The target, a bacterial nicotinamidase: MINKMIAGAGMKIFKGGIQMEVSMDKDHTGVIVVDVQGDFTHFKKGSLAVQNTDQDYIDAVLSTTKQLKSKGYKIFATQDFHPENHISFYTSHKNKSAYETIDVEGRTQVLWPPHCVRGAENTEILIDKNLFTATIQKGMNPKYDSYSGFFDDVGMATGLDDLLKSHGITTLLIYGLATDYCVKATAMDALKSGFKVILVEELCKGVALDTTASALEEMRSAGIKIISRVSDLPSF

The starting design, a 70-residue minibinder: MTNDERRLFGFHMAIAHFLKQLRERYGDVDEDQVRALVREAMRRVGADPNDPAEFRKHFRAVVAQHGLDL

A model of the two together, with the target as the first chain:
């Protein structure tokens, strides 16, 4: 379609004009599905499950992600992907229990139950992988954890920033698990990396009510746009 | 994240794990129910049920009283 090629930027006058233009440029907007994996869900009886992650949640994530792909958005995913001996597992340390903490050169490291181990069933992303343009695996170095999809605990890049920019992405729709931790960390790092960020709240689930509310307010105050559902997007 | 945020994350995931085990055994429960159980255990031993540090201290004991493990 000729108009589609010429007007591909979707740019038009707002305010003072009679006609509003669609501002969502699907060619430069990517979707990040954060850590929607068996071990983080009640659906798969995961070892580190987030509340309210039953079948209905997984179905909603899948249905919405399919809709976004069919509308032309590129879909990316992050995946926690640990070696067996990862520093974040309590089993990697003598005489330690789950949810204890240790000091690692001034950084607090929480010791989790083993989760998202390479090759385990519950490490798999729970929605159709054929939807993804790419998946970024994180937490692979046995010495460092990585809550953010962009950087690990010592600031080493995962490659997500470069990957998104190589696809011409400048705006991100973000959702997944958990609102108050990996989602917040990913969204905040995306904002710091120069992306316009939109969080889809209904497709995020948080660990606790108070930290979820604080995370949403912090993200909003930082300039992240929070929408309830993807149908709230202009021209969805 | 700050070190205090990391500690709080670990604590809330411990509660979430305990809630999961309670739900599997007894049906739907929520964090308020877990907090009530901990506060009751605290009251029995004379601890202040409104003190967050005492709450964290007694949480593992309450988990153990229900035959569960973190």
């Amino acid at each position: 379609m000729i108009n589609k090629m010429i007007a591909g930027a979707g740019m038009k006058i707002f305010k003072g004009g009679i006609q509003m233009e669609v501002s969502m440029d699907k060619d430069h907007t990517g979707v990040i599905v954060v850590d929607v994996q068996g071990d983080f869900t009640h659906f798969k009886k995961g070892s580190l499950a987030v509340q309210n992650t039953d079948q209905d949640y997984i179905d909603a994530v899948l249905s919405t992600t399919k809709q976004l792909k069919s509308k032309g958005y590129k879909i990316f995913a992050t995946q926690d992907f640990h070696p067996e001996n990862h520093i974040s597992f309590y089993t990697s340390h003598k005489n330690k229990s789950a949810y204890e903490t240790i000091d690692v050169e001034g950084r607090t490291q929480v010791l989790w139950p083993p989760h998202c181990v390479r090759g385990a069933e519950n490490t798999e992303i729970l929605i159709d992988k054929n939807l993804f343009t790419a998946t970024i695996q994180k937490g692979m170095n046995p010495k460092y954890d990585s809550y953010s999809g962009f950087f690990d605990d010592v600031g080493m890049a995962t490659g997500l920033d470069d990957l998104l920019k190589s696809h011409g992405i400048t705006t991100l729709l973000i959702y997944g698990l958990a609102t108050d931790y990996c989602v917040k960390a990913t969204a905040m790092d995306a904002l710091k990396s120069g992306f316009k960020v939109i969080l889809v709240e209904e497709l995020c689930k948080g660990v606790a009510l108070d930290t979820t509310a604080s995370a949403l307010e912090e993200m909003r105050s930082a300039g992240i746009k929070i929408i309830s559902r993807v149908s709230d997007l202009p021209s969805f | 994240m700050t070190n205090d945020e990391r500690r709080l994350f670990g604590f809330h995931m411990a509660i979430a794990h305990f809630l999961k085990q309670l739900r599997e055994r007894y049906g739907d429960v929520d964090e308020d129910q877990v907090r009530a159980l901990v506060r009751e255990a605290m009251r029995r031993v004379g601890a202040d049920p409104n003190d967050p540090a005492e709450f964290r201290k007694h949480f593992r004991a309450v988990v153990a009283q229900h035959g569960l493990d973190l």

The site combined an aromatic and aliphatic patch, formed by target residues Leu48, Tyr99, Trp112, Tyr147, Tyr181 and Val207, with polar neighbours such as Thr108 and Asp153. The binder's first helix lay across it, presenting Phe9 and Met13 to the patch and Asn3, Arg6 and Arg7 to the polar groups. All structures and effects on binding described here were computed, not measured, and are at best reasonable guesses.

Predicted binding improved with Ala14Leu. This first-helix position rested against target Tyr99 both before and after the mutation, and the larger leucine probably covered more of the aromatic ring. The mutant became the incumbent, the best design so far and the basis for further mutations.

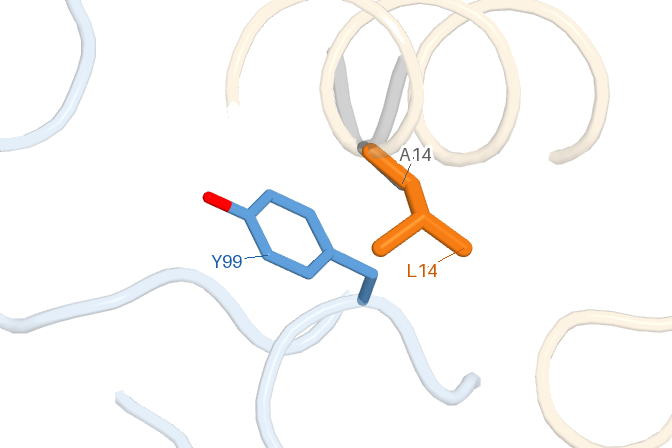
Ala14Leu beside target Tyr99, with the old side chain in gray, the new one in orange and the target in blue. Only one of the repeated predictions is pictured each time, with dashes for its possible hydrogen bonds; the text goes by what most predictions agree on, which may be fewer bonds.

The modelled affinity of Met13Phe/Leu14Tyr came out far behind the incumbent's. Met13 had nestled among target Leu48, Tyr99, Trp112 and Val207, with Leu14 alongside on Tyr99. With aromatic rings at both positions, the binder could not be placed reliably. Crowding was a plausible cause, although this mutant could not apportion the blame.

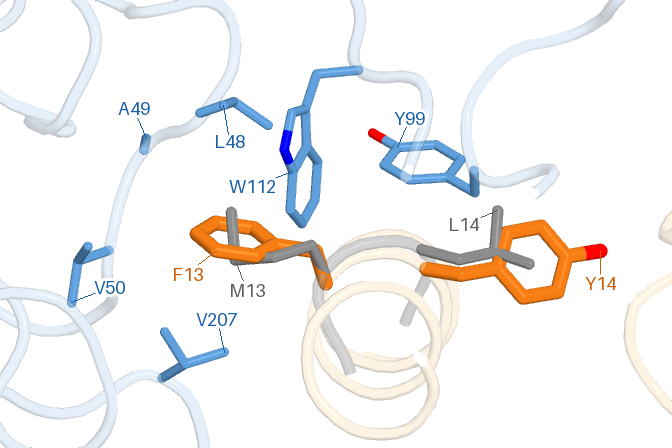
Met13Phe/Leu14Tyr with target Leu48, Tyr99, Trp112 and Val207.

Phe55Leu was predicted to make a binder superior to the incumbent. Neither side chain at this third-helix position kept in contact with the target. Elsewhere, however, binder Arg35 settled against target Ala208, and binder Arg39 formed a salt bridge with target Asp210, suggesting an adjustment in how the helices packed. Leu55 was carried forward with Leu14.

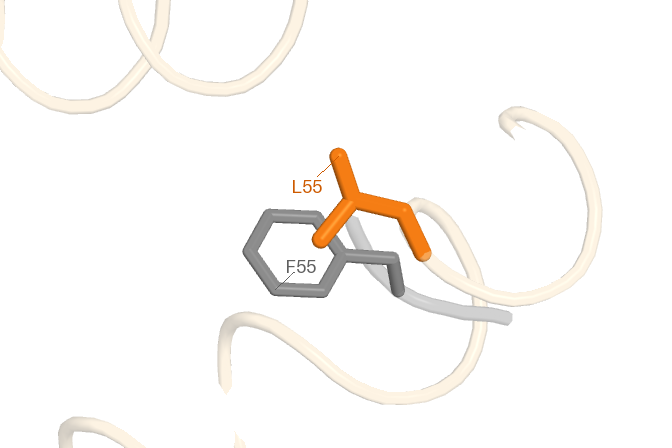
Phe55Leu, with no target residue near enough to draw.

Computed binding worsened sharply with the reversion Leu14Ala. Alanine still reached target Tyr99, but the new contacts of binder Arg35 and Arg39 disappeared. The exchange had now favored leucine in both directions, consistent with a methyl group burying too little of the tyrosine.

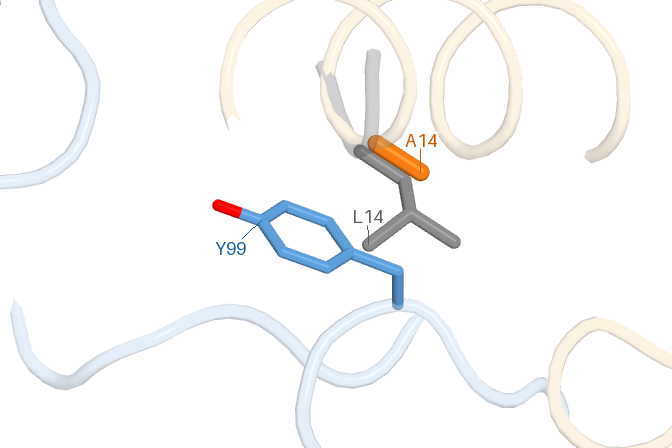
Leu14Ala beside target Tyr99.

The Glu5Asp mutant fell behind the incumbent in predicted affinity. In the first helix, Glu5 had formed a salt bridge with target Lys184, despite the nearby negative charge of target Glu218. Aspartate, shorter by a methylene, only grazed target Lys184 and Tyr181, apparently lacking the reach in this pose. Binder Pro52 met target Tyr99, but the Arg35 and Arg39 contacts were lost.

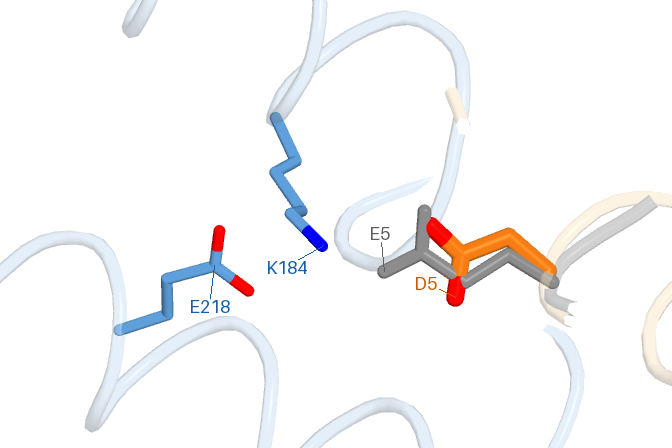
Glu5Asp with target Lys184 and Glu218.

Phe9Asn/Glu31His gave a binder expected to be far inferior to the incumbent. Phe9 had lain against target Trp112, Tyr147 and Tyr181, whereas Glu31, in the second helix, merely brushed target Gln51. No dependable binding geometry emerged. Putting a small polar amide among aromatic rings seemed the likelier cause, but the mutations were not tested separately.

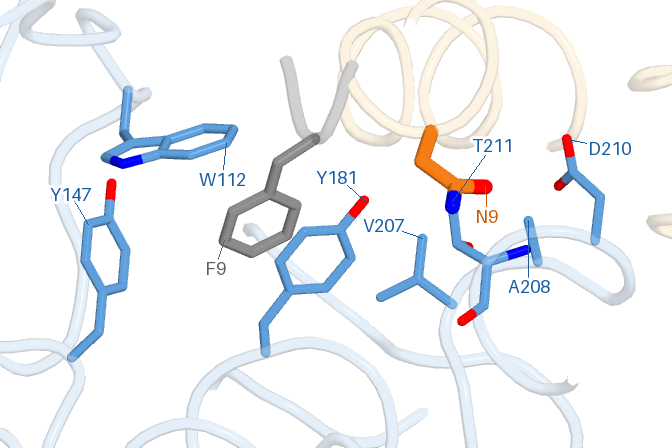
Phe9Asn, overlaid on the earlier design's pose, with target residues including Trp112, Tyr147 and Tyr181.

With Met13Phe alone, predicted binding deteriorated greatly. The ring touched the same target residues as methionine had, Leu48, Tyr99, Trp112 and Val207, so the contacts did not explain the loss. A flexible, unbranched chain may have fitted this hydrophobic surface in a way that a rigid ring could not.

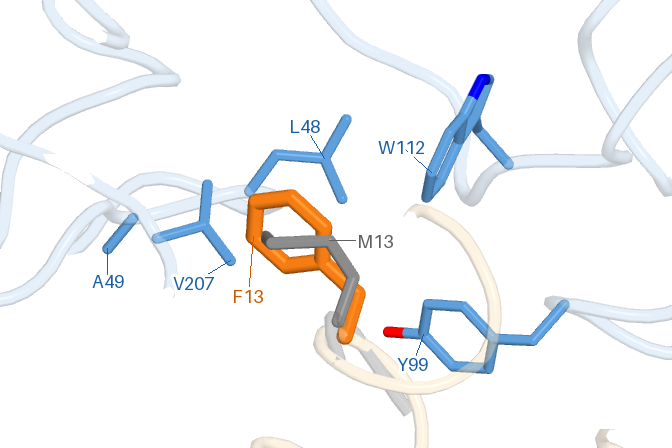
Met13Phe among target Leu48, Ala49, Tyr99, Trp112 and Val207.

Set against the incumbent, Arg6Pro/Arg56Glu trailed far behind in computed affinity. Arg6 had leaned on target Arg107 and Thr108 and paired with Asp153, while Arg56, in the third helix, had hydrogen-bonded to the backbone of target Ala98. The mutant's placement was uncertain. Proline could have distorted the first helix as well as removing a salt bridge, and glutamate could not replace arginine as a hydrogen-bond donor; either might have mattered.

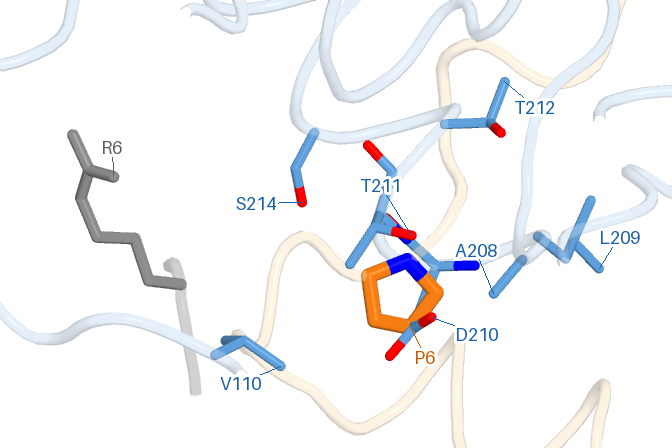
Arg6Pro, overlaid on the earlier design's pose, with target residues including Val110, Ala208, Asp210 and Thr211.

Phe9Trp/Gly10Leu was predicted to leave the binder much weaker than the incumbent. Trp9 retained the aromatic partners of phenylalanine and added target Val207. Next along the helix, Leu10 pressed against target Tyr99, Val110 and Trp112, which glycine had scarcely reached. Yet binder Met13 parted from Tyr99, and the Arg35 and Arg39 contacts vanished, as though the added bulk had shifted the binder on the site.

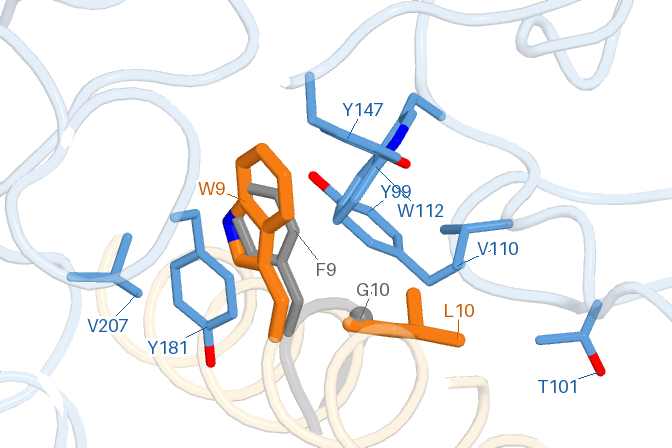
Phe9Trp/Gly10Leu with target Tyr99, Val110, Trp112, Tyr147, Tyr181 and Val207.

Modelled binding dropped steeply with Phe9Ala. Alanine kept contact with target Trp112 and Tyr181, including the backbone hydrogen bond to the latter, but lost Tyr147. Binder Pro52 reached target Tyr99 while Arg35 and Arg39 disengaged. The aromatic cluster probably needed the broad surface of a ring.

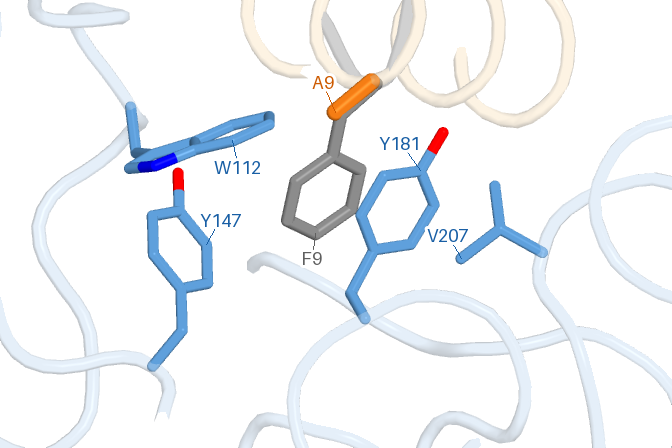
Phe9Ala with target Trp112, Tyr147, Tyr181 and Val207.

The expected affinity of Met13Lys came out far below the incumbent's. Methionine's seat among target Leu48, Tyr99, Trp112 and Val207 gave way to a complex that could not be modelled with confidence. Lysine is also long and flexible, so the likely penalty was that of burying a charge among nonpolar groups.

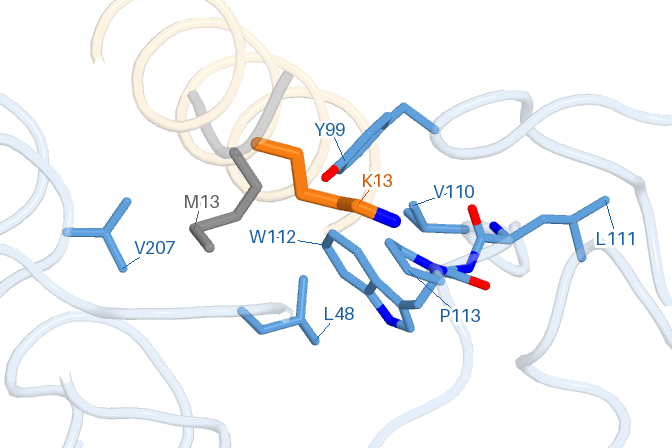
Met13Lys, overlaid on the earlier design's pose, with target Leu48, Tyr99, Trp112 and Val207.

Phe9Trp by itself made the binder far inferior in predicted binding. The indole preserved the contacts with target Trp112, Tyr147 and Tyr181 and extended to Val207, but binder Arg35 and Arg39 again lost their partners. Tryptophan was thus costly even without Leu10. Together with the alanine mutant, this suggested a space closely matched to phenylalanine.

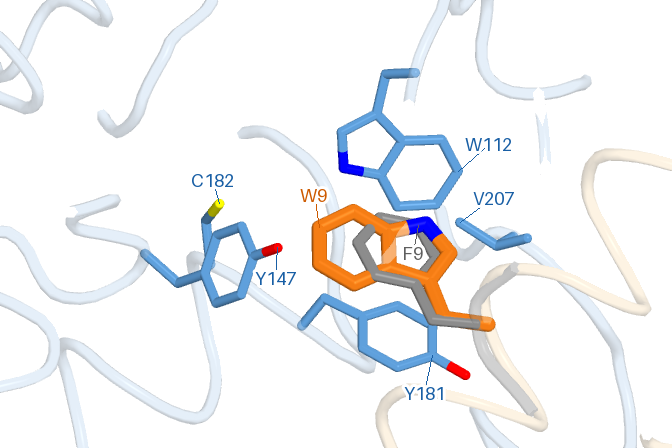
Phe9Trp with target Trp112, Tyr147, Tyr181, Cys182 and Val207.

Computed binding improved with Asn50Asp/Asp69Arg. Both positions lay in binder loops and had no lasting contact with the target before or after. Elsewhere, binder Glu5 gained a backbone hydrogen bond to target Tyr181, and Arg44, in the second helix, lay against target Tyr99 and hydrogen-bonded to the backbone of Ala98. The Arg35 and Arg39 contacts were lost, so they were evidently dispensable. The altered charges presumably acted indirectly, and neither mutation could be credited alone. Both joined Leu14 and Leu55 in the incumbent.

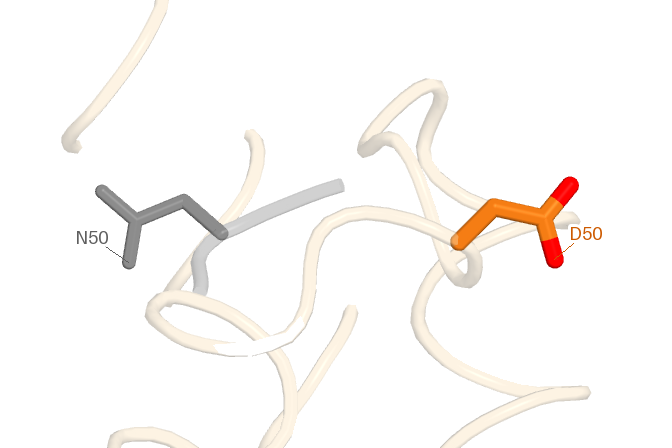
Asn50Asp, with the old binder overlaid on the new pose and no target residue near enough to draw.

The Ile15Ala mutant came out far behind this new incumbent in modelled affinity. Although in the first helix, neither residue engaged the target steadily. Binder Asp32 and Arg39 picked up target Leu209 and Asp210, respectively, but Phe9 left target Val207 and the recently gained hydrogen bonds of Glu5 and Arg44 broke. Isoleucine may have braced the helix within the binder's own fold.

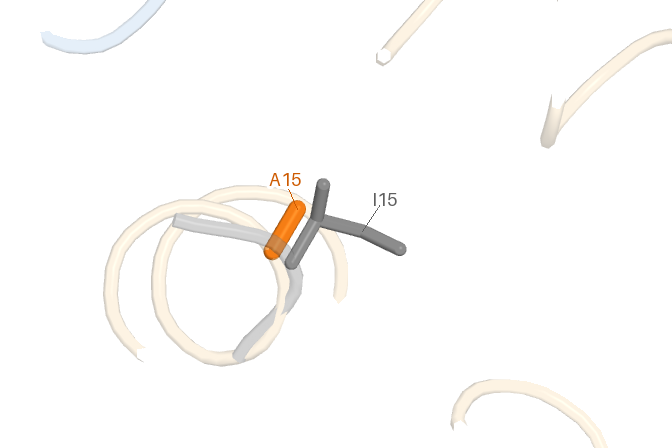
Ile15Ala, with no target residue within drawing distance.

Lys20Glu was expected to make the binder much poorer than the incumbent. This first-helix lysine had no persistent partner on the target, and glutamate only skimmed target His42. Binder Pro52 reached target Tyr99, while Arg44 lost that ring and its hydrogen bond to Ala98, and Glu5 lost its bond to target Tyr181. Local contacts explained little; the charge reversal may have disturbed the pose more widely.

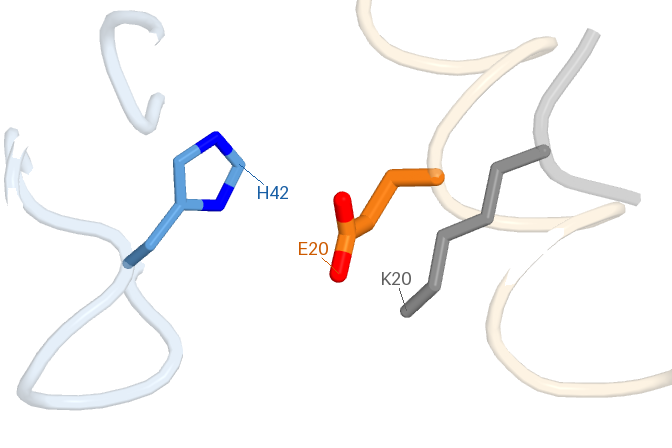
Lys20Glu beside target His42.

Predicted binding also worsened greatly with Glu5Asp/Lys20Glu. Asp5 made only glancing contact with target Tyr181 and Lys184, in place of glutamate's hydrogen bond and salt bridge, and Glu20 hardly reached target His42. Binder Arg44 withdrew from target Ala98, Tyr99 and Glu100 as Pro52 met Tyr99. Since Lys20Glu had been so damaging alone, the share due to Asp5 was unclear.

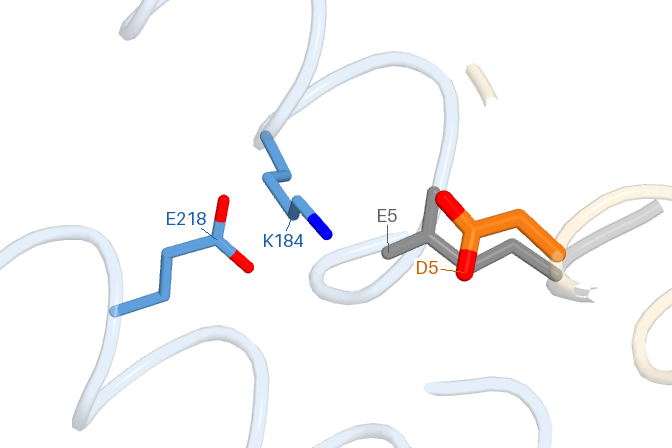
Glu5Asp in the double mutant, with target Lys184 and Glu218.

The computed affinity of Glu5Asp alone came out about even with the incumbent's. This time aspartate maintained both the backbone hydrogen bond to target Tyr181 and the salt bridge with Lys184, and it was not close to target Glu218. The shorter acid seemed acceptable when the rest of the binder let it reach the lysine. With no clear gain, Glu5 stayed.

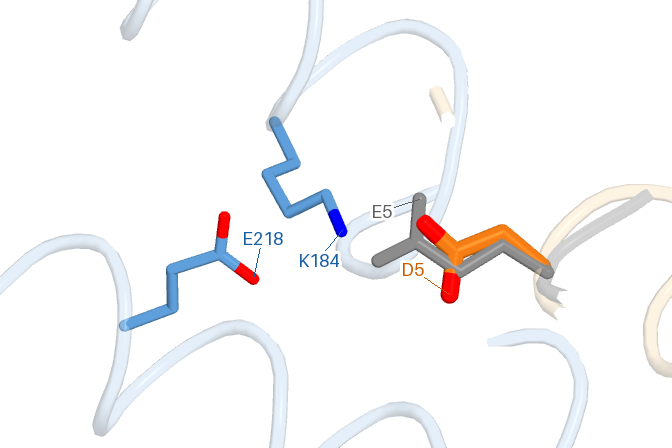
Glu5Asp as a single mutation, with target Lys184 and Glu218.

The best design overall was Ala14Leu/Asn50Asp/Phe55Leu/Asp69Arg, which had a confidently modelled interface and was predicted to bind far better than the starting design.

Its sequence: MTNDERRLFGFHMLIAHFLKQLRERYGDVDEDQVRALVREAMRRVGADPDDPAELRKHFRAVVAQHGLRL

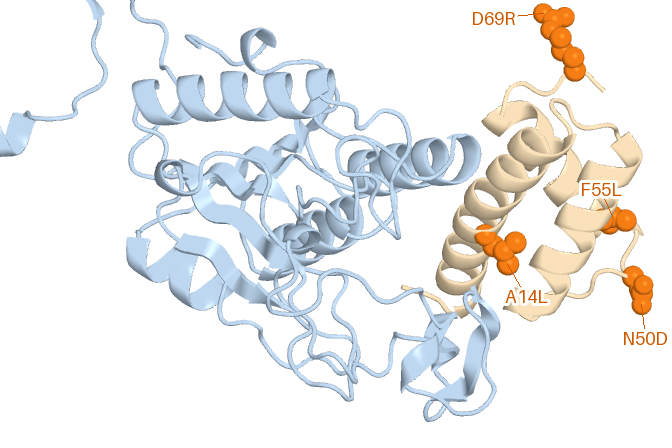
The whole final complex, with the target in pale blue, the binder in pale orange and the side chains that differ from the start as orange spheres.

The predictions favored a first helix whose hydrophobic side chains closely fitted the target: Phe9 against Trp112, Tyr147, Tyr181 and Val207; flexible, uncharged Met13 among Leu48, Tyr99, Trp112 and Val207; and leucine rather than alanine at position 14, on Tyr99. Around this core, they favored an acid at binder position 5 within reach of target Lys184. The best design also paired binder Arg6 with target Asp153, and formed hydrogen bonds from binder Asn3 and Arg7 to target Thr108, His12 to target Asp210, Arg44 to target Ala98, and Gln65 to target Gln51 and Leu209, although none of these was tested in isolation.

Away from direct contact, the predictions favored keeping binder Ile15 and Lys20 and adopting Leu55 and the Asp50/Arg69 pair. They disfavored shrinking or enlarging Phe9, placing a ring or a positive charge at position 13, reversing the charge at position 20, and combining Pro6 with Glu56. At this site, the fit of a side chain appeared to matter more than how many neighbours it touched.